# An antibody interface on an NFACT RNA-binding domain protein

The target is an NFACT RNA-binding domain-containing protein from a viral metagenome, possibly a single domain of it. Its site spans a helical face, neighbouring strands and short loops. The binder is an antibody Fv, numbered sequentially along each chain. All structures and binding outcomes here are computed, not measured.

Target: MITKNIFVPAVSREIEFYIGENAQDNFDMIDMCKPIDIWFHLHNTSSCHVIANMPGDQNYNRRQISKIIIQGAQCCKEHSKLRSSKDVEIIYTRLTNITKTHVIGQVNARESKIMTI

Starting design: VH: QVQLQESGPGLVKPSETLSLTCTVSGGSLSNILVTWIRQPPGKGLEWIGYISDKGYKEYNPSLKSRVTISVDTSKSQFSLKLSSVTAADTAVYYCATNDLSKNSDALPSAVWGHGTTVTVSS VL: DIQMTQSPSSVSASVGDRVTITCRASQGIYDDVAWYQQKPGKAPKLLIYAADSLYSGVPSRFSGSGSGTDFTLTISSLQPEDFATYYCQQDLLYPETFGQGTKVEIK

The predicted pose of the binder on its target:
Amino acid sequence: MITKNIFVPAVSREIEFYIGENAQDNFDMIDMCKPIDIWFHLHNTSSCHVIANMPGDQNYNRRQISKIIIQGAQCCKEHSKLRSSKDVEIIYTRLTNITKTHVIGQVNARESKIMTI
Amino acid sequence: QVQLQESGPGLVKPSETLSLTCTVSGGSLSNILVTWIRQPPGKGLEWIGYISDKGYKEYNPSLKSRVTISVDTSKSQFSLKLSSVTAADTAVYYCATNDLSKNSDALPSAVWGHGTTVTVSS
Amino acid sequence: DIQMTQSPSSVSASVGDRVTITCRASQGIYDDVAWYQQKPGKAPKLLIYAADSLYSGVPSRFSGSGSGTDFTLTISSLQPEDFATYYCQQDLLYPETFGQGTKVEIK
């Protein structure tokens, strides 16, 4: 498991991102993170999971949240096999919408959204 | 609302270092994000990079090898240095900041300085 | 880098006219677009952010619209002080980038 702290200008602070290095990490990250945290993965392709540790003591507006989301998506792409590709689709959703499957590292994501970077 | 003023030499010789200062007045620097933008004569705007009051920064990849942006919070000053300049670096240089009157609203460059002209010439 | 392409390059208009300026991004940028006004010899001024949000103190004749790749700045009734150059800017990815500008001139 890799932890990255990335400064996000829109919120004037570092935001912490967790990056899974294997299937077990991806499940362990889900267990240690909050329901409001945002989960990231490549769309329709195997990849690491990334989770943005959302500050629970702040009420961010939509623009601020979207700037955190773009950083999480870039982090997911950078740690993937598609890091040098154009127009990479990243799915993301809140952890409350994630359910583990019987296959270690594999999840079902409800109500996910797509960001292309 | 804070006020911004760029200052520095108007003429810089080729291959030397361009050095500019953005002085911030009229308020607290808390959560300020200062962005440098330049505009060559008769042309559009180019984003150079930003620095936060805490020293976090990003640079335009096209300039990254030659640019340094820094802050001195004790003097309310933000600096831009651009090394190895050529005629292509001739421009009006602006500093700009987020709207500090809205602490939770991190707008793009909302407040601009007046700009300072830098000419690169022998 | 995300390229921002403005159209038209210039427009010749009279006071009272409705003026529309468009901006196209080379990839989807959601609503992460700002619009600026720049008069000769002056710094740009922020007009619109988040594609359609009017910045404080900007006259209500200015409006923005669009999402994805296609964005529009509209001046509903052009005033003498509105003759200027207008720039769009994307703020999704670094480096932030500006359109090449649209000059609004007196006809």
């Amino acid at each position: 498991m890799i932890t990255k702290n990335i400064f996000v200008p829109a919120v004037s602070r570092e935001i912490e991102f967790y990056i899974g290095e294997n299937a077990q990490d991806n499940f362990d990250m889900i267990d240690m993170c909050k329901p409001i945290d945002i989960w990231f993965h490549l769309h329709n392709t195997s990849s690491c999971h990334v989770i943005a540790n959302m500050p629970g003591d702040q009420n961010y507006n939509r623009r601020q949240i979207s700037k955190i989301i773009i950083q999480g998506a870039q982090c997911c792409k950078e740690h993937s096999k598609l890091r040098s590709s154009k127009d990479v689709e990243i799915i993301y959703t809140r952890l409350t919408n994630i359910t583990k499957t019987h296959v270690i590292g594999q999840v079902n994501a409800r109500e996910s959204k797509i960001m292309t970077i | 609302q804070v006020q911004l003023q760029e200052s520095g030499p108007g003429l810089v010789k080729p291959s030397e270092t361009l050095s500019l200062t953005c002085t911030v007045s009229g308020g607290s620097l808390s959560n300020i994000l200062v962005t440098w933008i330049r505009q060559p004569p008769g042309k559009g705007l180019e984003w150079i990079g930003y620095i936060s009051d805490k020293g976090y920064k990003e640079y335009n990849p096209s300039l990254k090898s030659r640019v340094t942006i820094s802050v001195d919070t004790s003097k309310s000053q933000f600096s831009l240095k651009l090394s190895s300049v050529t005629a292509a670096d001739t421009a009006v240089y602006y500093c700009a900041t987020n709207d500090l009157s809205k602490n939770s609203d991190a707008l793009p460059s909302a407040v601009w300085g007046h700009g300072t002209t830098v000419t690169v010439s022998s | 880098d995300i390229q921002m392409t403005q159209s038209p390059s210039s427009v010749s208009a009279s006071v009272g006219d409705r003026v529309t300026i468009t901006c196209r991004a080379s990839q989807g940028i959601y609503d992460d677009v700002a619009w600026y006004q720049q008069k000769p010899g002056k710094a740009p001024k922020l007009l619109i952010y988040a594609a359609d949000s009017l910045y404080s103190g900007v006259p209500s004749r200015f409006s923005g619209s669009g999402s994805g790749t296609d964005f529009t700045l509209t001046i509903s009734s052009l005033q003498p002080e509105d003759f200027a150059t207008y720039y769009c800017q994307q703020d999704l990815l670094y480096p932030e980038t500006f359109g090449q500008g649209t000059k609004v001139e007196i006809k």

Each mutant is built on, and compared with, the best design so far, called the working design.

## CDR-H3 and the light-chain loops

The first mutation is heavy-chain Ala106Glu. The alanine rests against target Ala10, and its backbone hydrogen-bonds to target Arg63. The mutant ranks far worse. No reliable complex emerges, so any difficulty in fitting the longer, charged side chain remains conjecture.

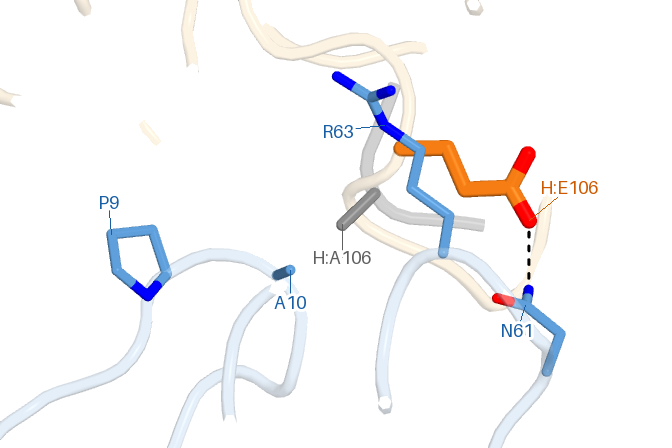
Heavy-chain Ala106Glu near target Ala10 and Arg63, with the old side chain gray, the new one orange and target residues blue. Only one of the repeated predictions is pictured each time, with dashes for its possible hydrogen bonds; the text goes by what most predictions agree on, which may be fewer bonds.

Heavy-chain Ala106Glu + light-chain Leu92Phe repeats that mutation while replacing a leucine that contacts target Ile70. The pair is predicted to bind more tightly and becomes the working design. Glu106 makes no lasting contact, but Phe92 reaches target Ile70, Met115 and Ile117. Light-chain Tyr30 also gains a hydrogen bond to the target Ile114 backbone, and light-chain Asp32 a salt bridge to target Arg63. Since Glu106 alone fares badly, the gain probably comes from the ring covering this hydrophobic patch.

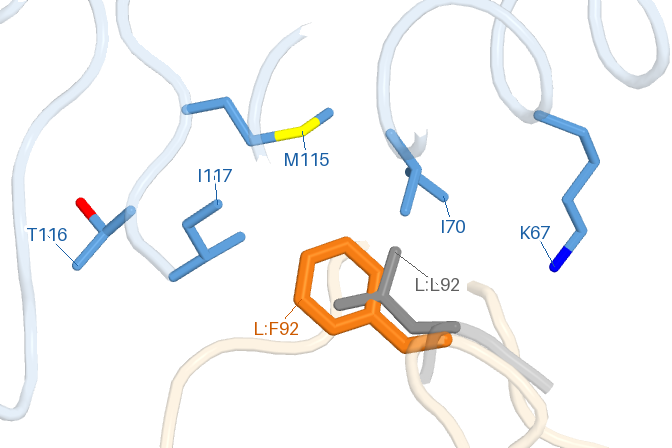
Light-chain Leu92Phe beside target Ile70, Met115 and Ile117.

Heavy-chain Ser109Phe alters a CDR-H3 residue with no persistent target contact. This mutant ranks worse. The phenylalanine finds no partner either, so contacts do not explain the loss.

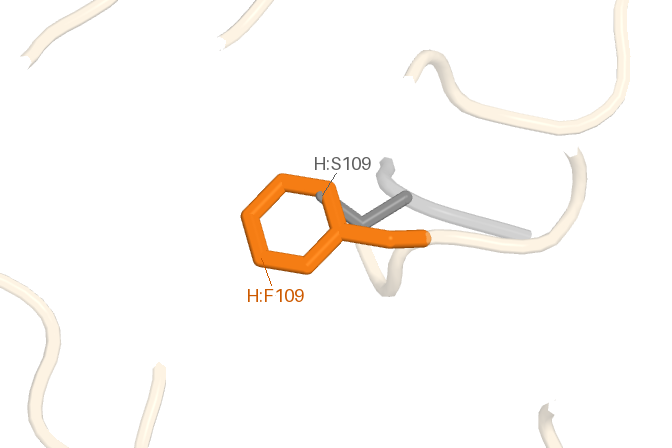
Heavy-chain Ser109Phe, with no target residue near enough to draw.

In light-chain Asp31Gln + Leu93Lys, the aspartate being replaced forms a salt bridge with target Arg62, and the leucine lies against target Gln74 and Ile117. Predicted binding is much weaker, and the model cannot place the antibody with confidence. Losing a charge pair or adding positive charge near a basic helix could each be responsible.

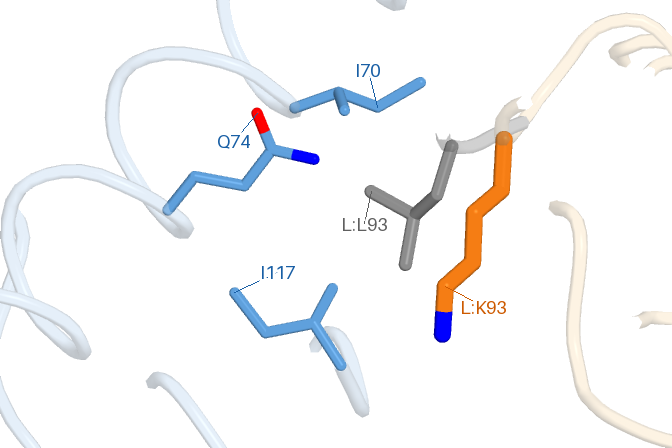
Light-chain Leu93Lys near target Ile70, Gln74 and Ile117.

## The Phe7–Pro9 surface and the CDR3 loops

Heavy-chain Tyr56His + Leu100Lys changes a CDR-H2 tyrosine that contacts target Phe7 and hydrogen-bonds to target Glu14, along with a CDR-H3 leucine that stays clear of the target. The mutant ranks better, and both mutations are carried forward. His56 still meets Phe7 but lacks the hydrogen bond, while Lys100 engages nothing. The contacts offer no explanation, and neither mutation can be credited alone.

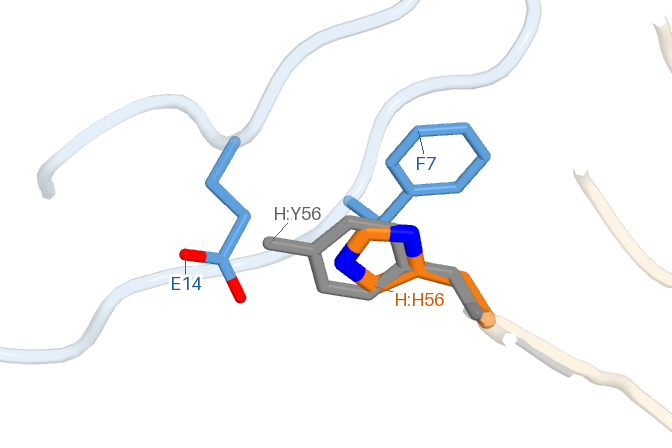
Heavy-chain Tyr56His beside target Phe7 and Glu14.

Next comes heavy-chain Leu33Val + light-chain Ala50His. The leucine sits against target Pro9, and the alanine grazes target Arg62 and Arg63. The combination is predicted to bind more weakly. His50 hydrogen-bonds to Arg63, which also gains a salt bridge from light-chain Asp31 but loses its backbone bond from heavy-chain Glu106. The shorter Val33 scarcely reaches Pro9, and the new polar contacts may not repay these losses.

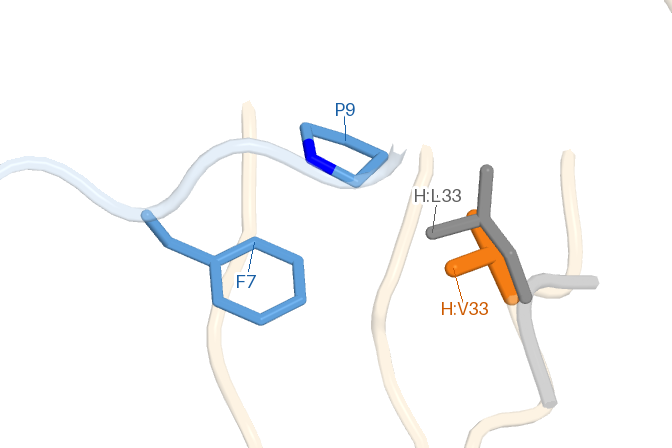
Heavy-chain Leu33Val near target Phe7 and Pro9.

Light-chain Phe92Trp + Tyr94Leu replaces the ring on target Ile70, Met115 and Ile117 and a tyrosine that brushes target Pro9. The result ranks far worse. The binding arrangement is uncertain; tryptophan may be too bulky, or Tyr94 may help support the loop.

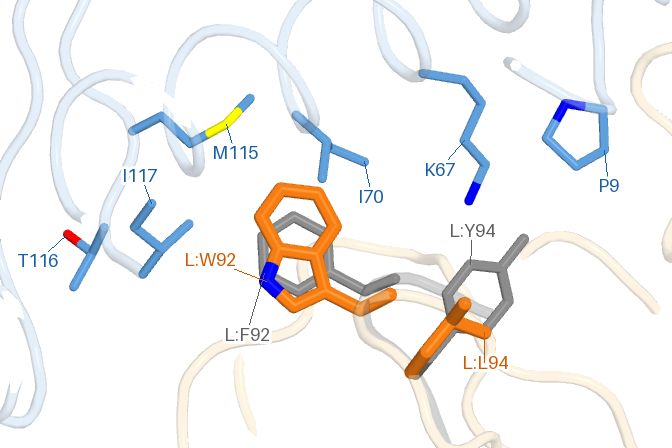
Light-chain Phe92Trp + Tyr94Leu near target Pro9, Ile70, Met115 and Ile117.

Heavy-chain Tyr50Val + Asp105His acts on a tyrosine covering target Phe7 and Pro9, and on an aspartate that touches target Ala10 and hydrogen-bonds to target Ser12. Much weaker binding is predicted, with no dependable placement. Valine probably cannot cover the ring's surface, although the histidine may share the blame.

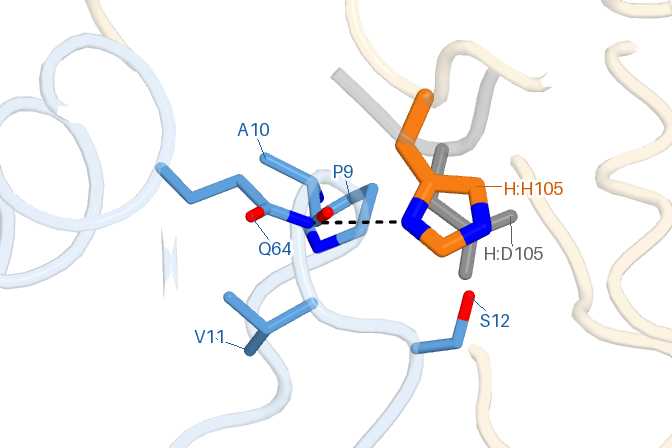
Heavy-chain Asp105His near target Ala10 and Ser12.

Heavy-chain Glu106Asp + light-chain Phe92Leu trims two side chains. In the current model Glu106 hydrogen-bonds to target Asn61 and lies along target Arg63, bonding to it through the backbone, while Phe92 covers the hydrophobic patch. The mutant ranks far worse. Asp106 keeps the backbone bond and touches target Ala10 and Gln64, but misses Asn61. Leu92 reaches only target Ile70, and heavy-chain Asp105 loses target Ala10 and Ser12. Reduced hydrophobic coverage is one likely cause.

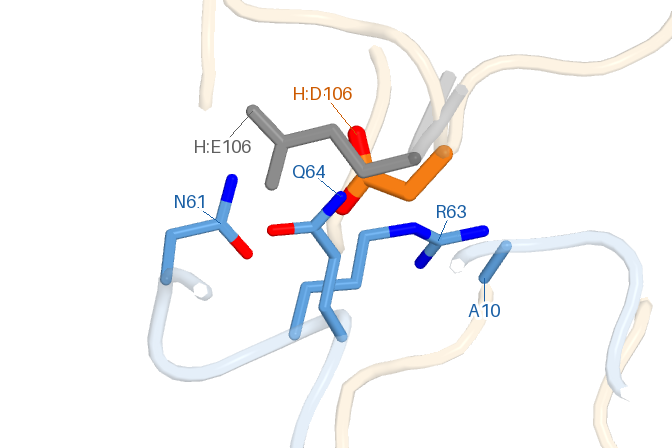
Heavy-chain Glu106Asp among target Ala10, Asn61, Arg63 and Gln64.

## CDR-L1 and the rest of the binding surface

Light-chain Tyr30Leu + Asp32Phe replaces two CDR-L1 residues. The tyrosine contacts target Met115 and hydrogen-bonds to the target Thr116 backbone; the aspartate pairs with target Arg63 and Lys67. Predicted binding is essentially unchanged, and the working design stands. Phe32 spreads over target Arg63, Ser66, Lys67 and Ile70, whereas Leu30 only skims Met115. The heavy-chain Glu106 backbone bond to Arg63 and the light-chain Asp91 salt bridge to Lys67 disappear. Gains and losses may cancel.

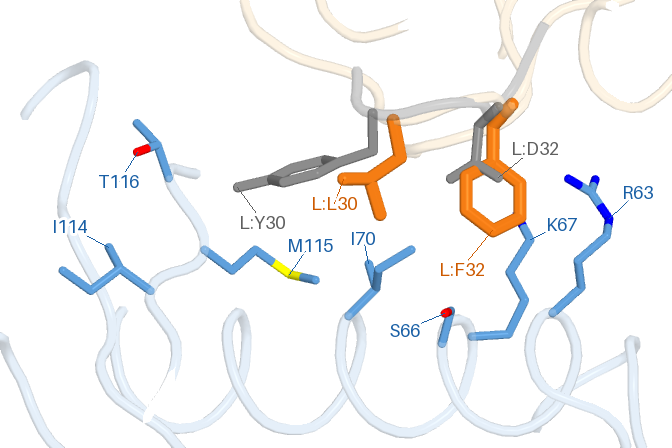
Light-chain Tyr30Leu + Asp32Phe near target Arg63, Lys67, Met115 and Thr116.

Heavy-chain Glu106Lys + light-chain Tyr30Glu reverses the charge beside target Asn61 and Arg63 and removes the ring at target Met115 and Thr116. This pair ranks worse. Lys106 touches only target Ala10, and Glu30 hardly meets Met115. Repulsion between lysine and Arg63 is plausible, as is a cost for losing the tyrosine's packing and hydrogen bond.

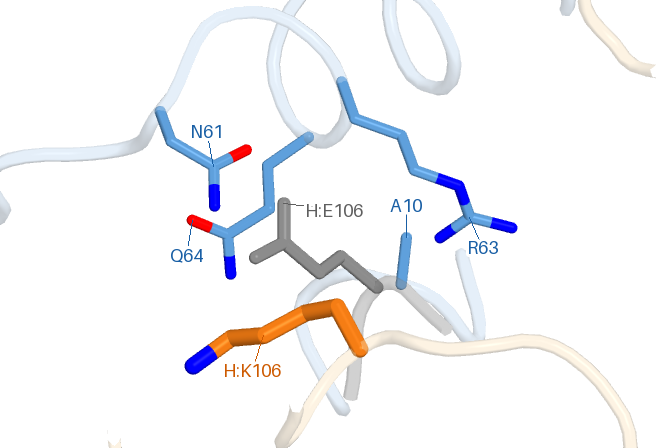
Heavy-chain Glu106Lys near target Ala10, Asn61 and Arg63.

Heavy-chain Leu33Pro + Asn103Ile changes the leucine on target Pro9 and an asparagine at the fringe of target Asn61 and Gln64. The mutant is predicted to bind far more weakly. Its docking is unresolved; proline might distort CDR-H1, and isoleucine might suit its polar surroundings poorly.

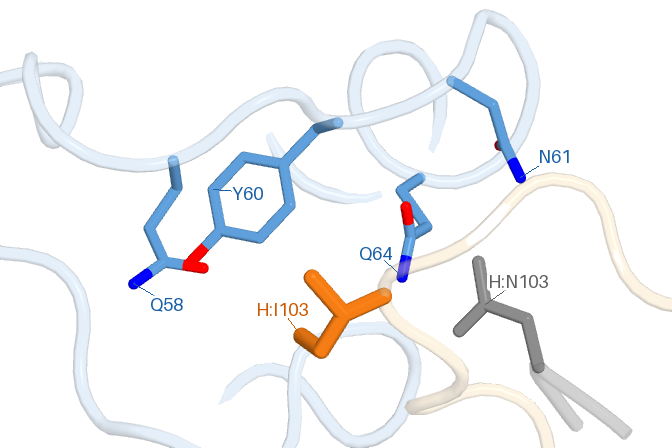
Heavy-chain Asn103Ile near target Asn61 and Gln64, with the mutant superimposed on the earlier design's pose.

Light-chain Asp32Phe now appears alone, again giving up the salt bridges to target Arg63 and Lys67. It ranks better and joins the working design. The ring lies across target Arg63, Ser66, Lys67 and Ile70. Arginine and lysine have long hydrocarbon stems, and burying these probably pays more than pairing with their charged tips. The comparison also suggests that light-chain Tyr30Leu cancelled this benefit earlier.

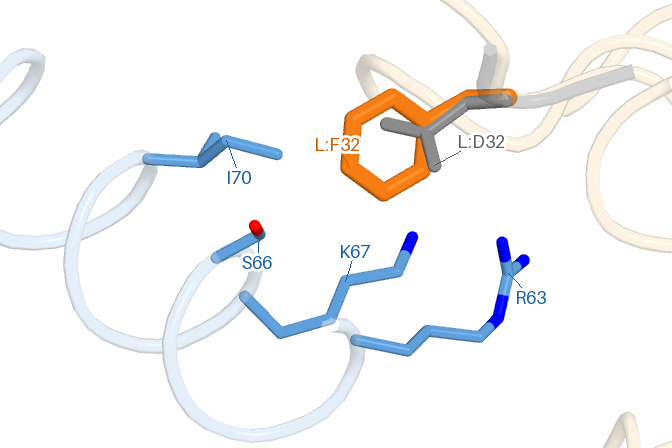
Light-chain Asp32Phe against target Arg63, Ser66, Lys67 and Ile70.

Heavy-chain His56Tyr + light-chain Phe32Asp restores two starting residues. The histidine currently touches target Phe7 and Glu14, and the phenylalanine covers the helix. Weaker binding is predicted. The hydrogen bond to Glu14 and the salt bridges to target Arg63 and Lys67 all return, but apparently fail to make up for the lost ring. The separate effect of position 56 remains unknown.

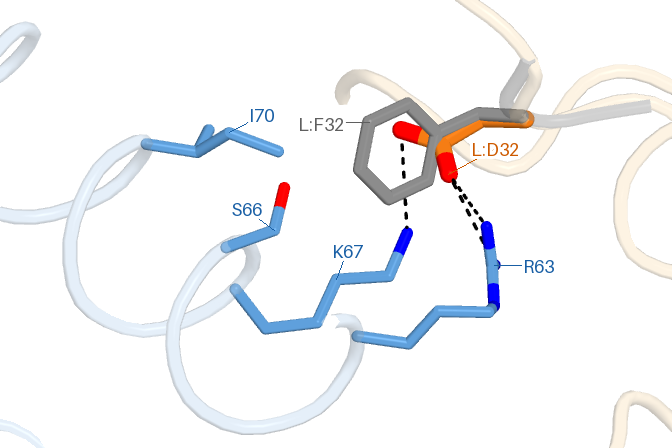
Light-chain Phe32Asp beside target Arg63 and Lys67.

Light-chain Phe92Leu, on its own, replaces the residue spanning target Ile70, Met115 and Ile117. The mutant ranks far worse. Leucine retains only Ile70, and new contacts to target Arg63 from light-chain Asp31 and Ala50 do not compensate. This isolates the value of phenylalanine, which probably lies in bridging helix and strand.

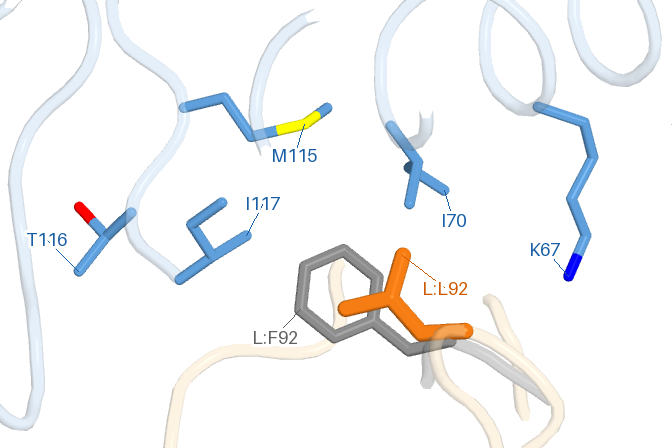
Light-chain Phe92Leu near target Ile70, Met115 and Ile117.

Heavy-chain Ser52Gln + Asp105Leu alters a serine against target Phe7 and an aspartate that now only brushes target Asn61 and Arg63. The pair is predicted to bind much more weakly. Gln52 keeps Phe7, Leu105 meets target Ser12 and light-chain Ala50 gains Arg63. However, heavy-chain Asn31 loses Ser12 and heavy-chain Tyr50 loses Phe7, suggesting that one or both larger residues displace their neighbours.

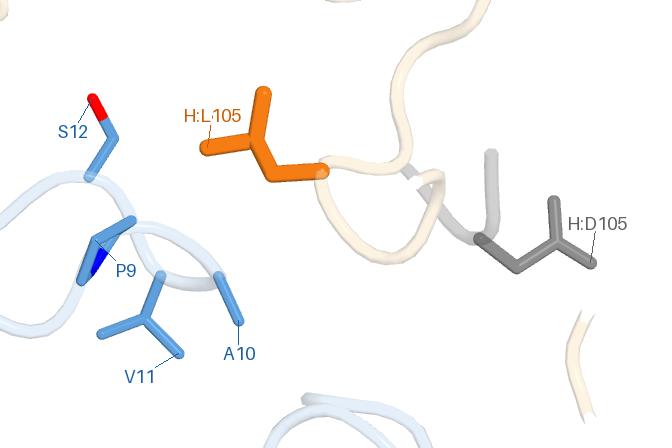
Heavy-chain Asp105Leu near target Ala10 and Ser12, with the previous binder superimposed on the new pose.

## The interface as a whole

The best design carries heavy-chain Tyr56His + Leu100Lys + Ala106Glu and light-chain Asp32Phe + Leu92Phe. It ranks far better than the start, and its interface is predicted with confidence.

Final design: VH: QVQLQESGPGLVKPSETLSLTCTVSGGSLSNILVTWIRQPPGKGLEWIGYISDKGHKEYNPSLKSRVTISVDTSKSQFSLKLSSVTAADTAVYYCATNDKSKNSDELPSAVWGHGTTVTVSS VL: DIQMTQSPSSVSASVGDRVTITCRASQGIYDFVAWYQQKPGKAPKLLIYAADSLYSGVPSRFSGSGSGTDFTLTISSLQPEDFATYYCQQDFLYPETFGQGTKVEIK

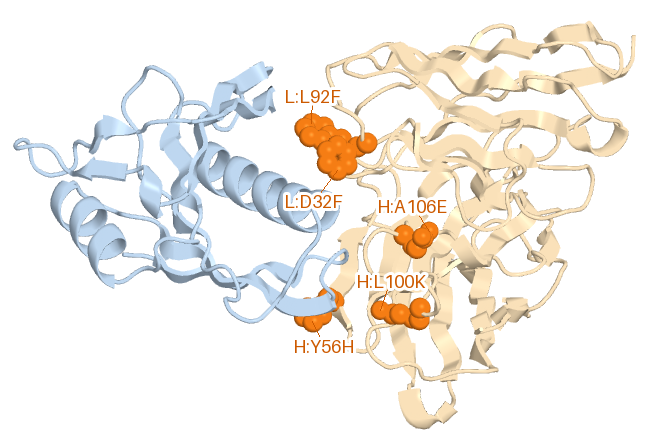
The final complex, with the target pale blue, the binder pale orange and side chains that differ from the start as orange spheres.

The predictions most clearly favor two light-chain phenylalanines: position 92 over target Ile70, Met115 and Ile117, and position 32 along the helix from target Arg63 to Ile70. They also support keeping light-chain Tyr30 at target Met115 and Thr116. Light-chain Asp31 and Asp91 supply the charge pairs to target Arg62, Arg63 and Lys67, and light-chain Leu93 meets target Gln74, though none is tested alone.

On the other side, the favored design covers target Phe7 and Pro9 with heavy-chain Leu33, Tyr50, a small Ser52 and His56, while heavy-chain Asn31 meets target Ser12. Paired mutations leave their individual importance uncertain.

The predictions argue against leucine at light-chain 92, phenylalanine at heavy-chain 109 and glutamate at heavy-chain 106 without light-chain Phe92. More tentatively, they discourage shrinking the residues over Phe7 and Pro9, adding positive charge near the basic helix, and trading broad aromatic packing for extra polar bonds.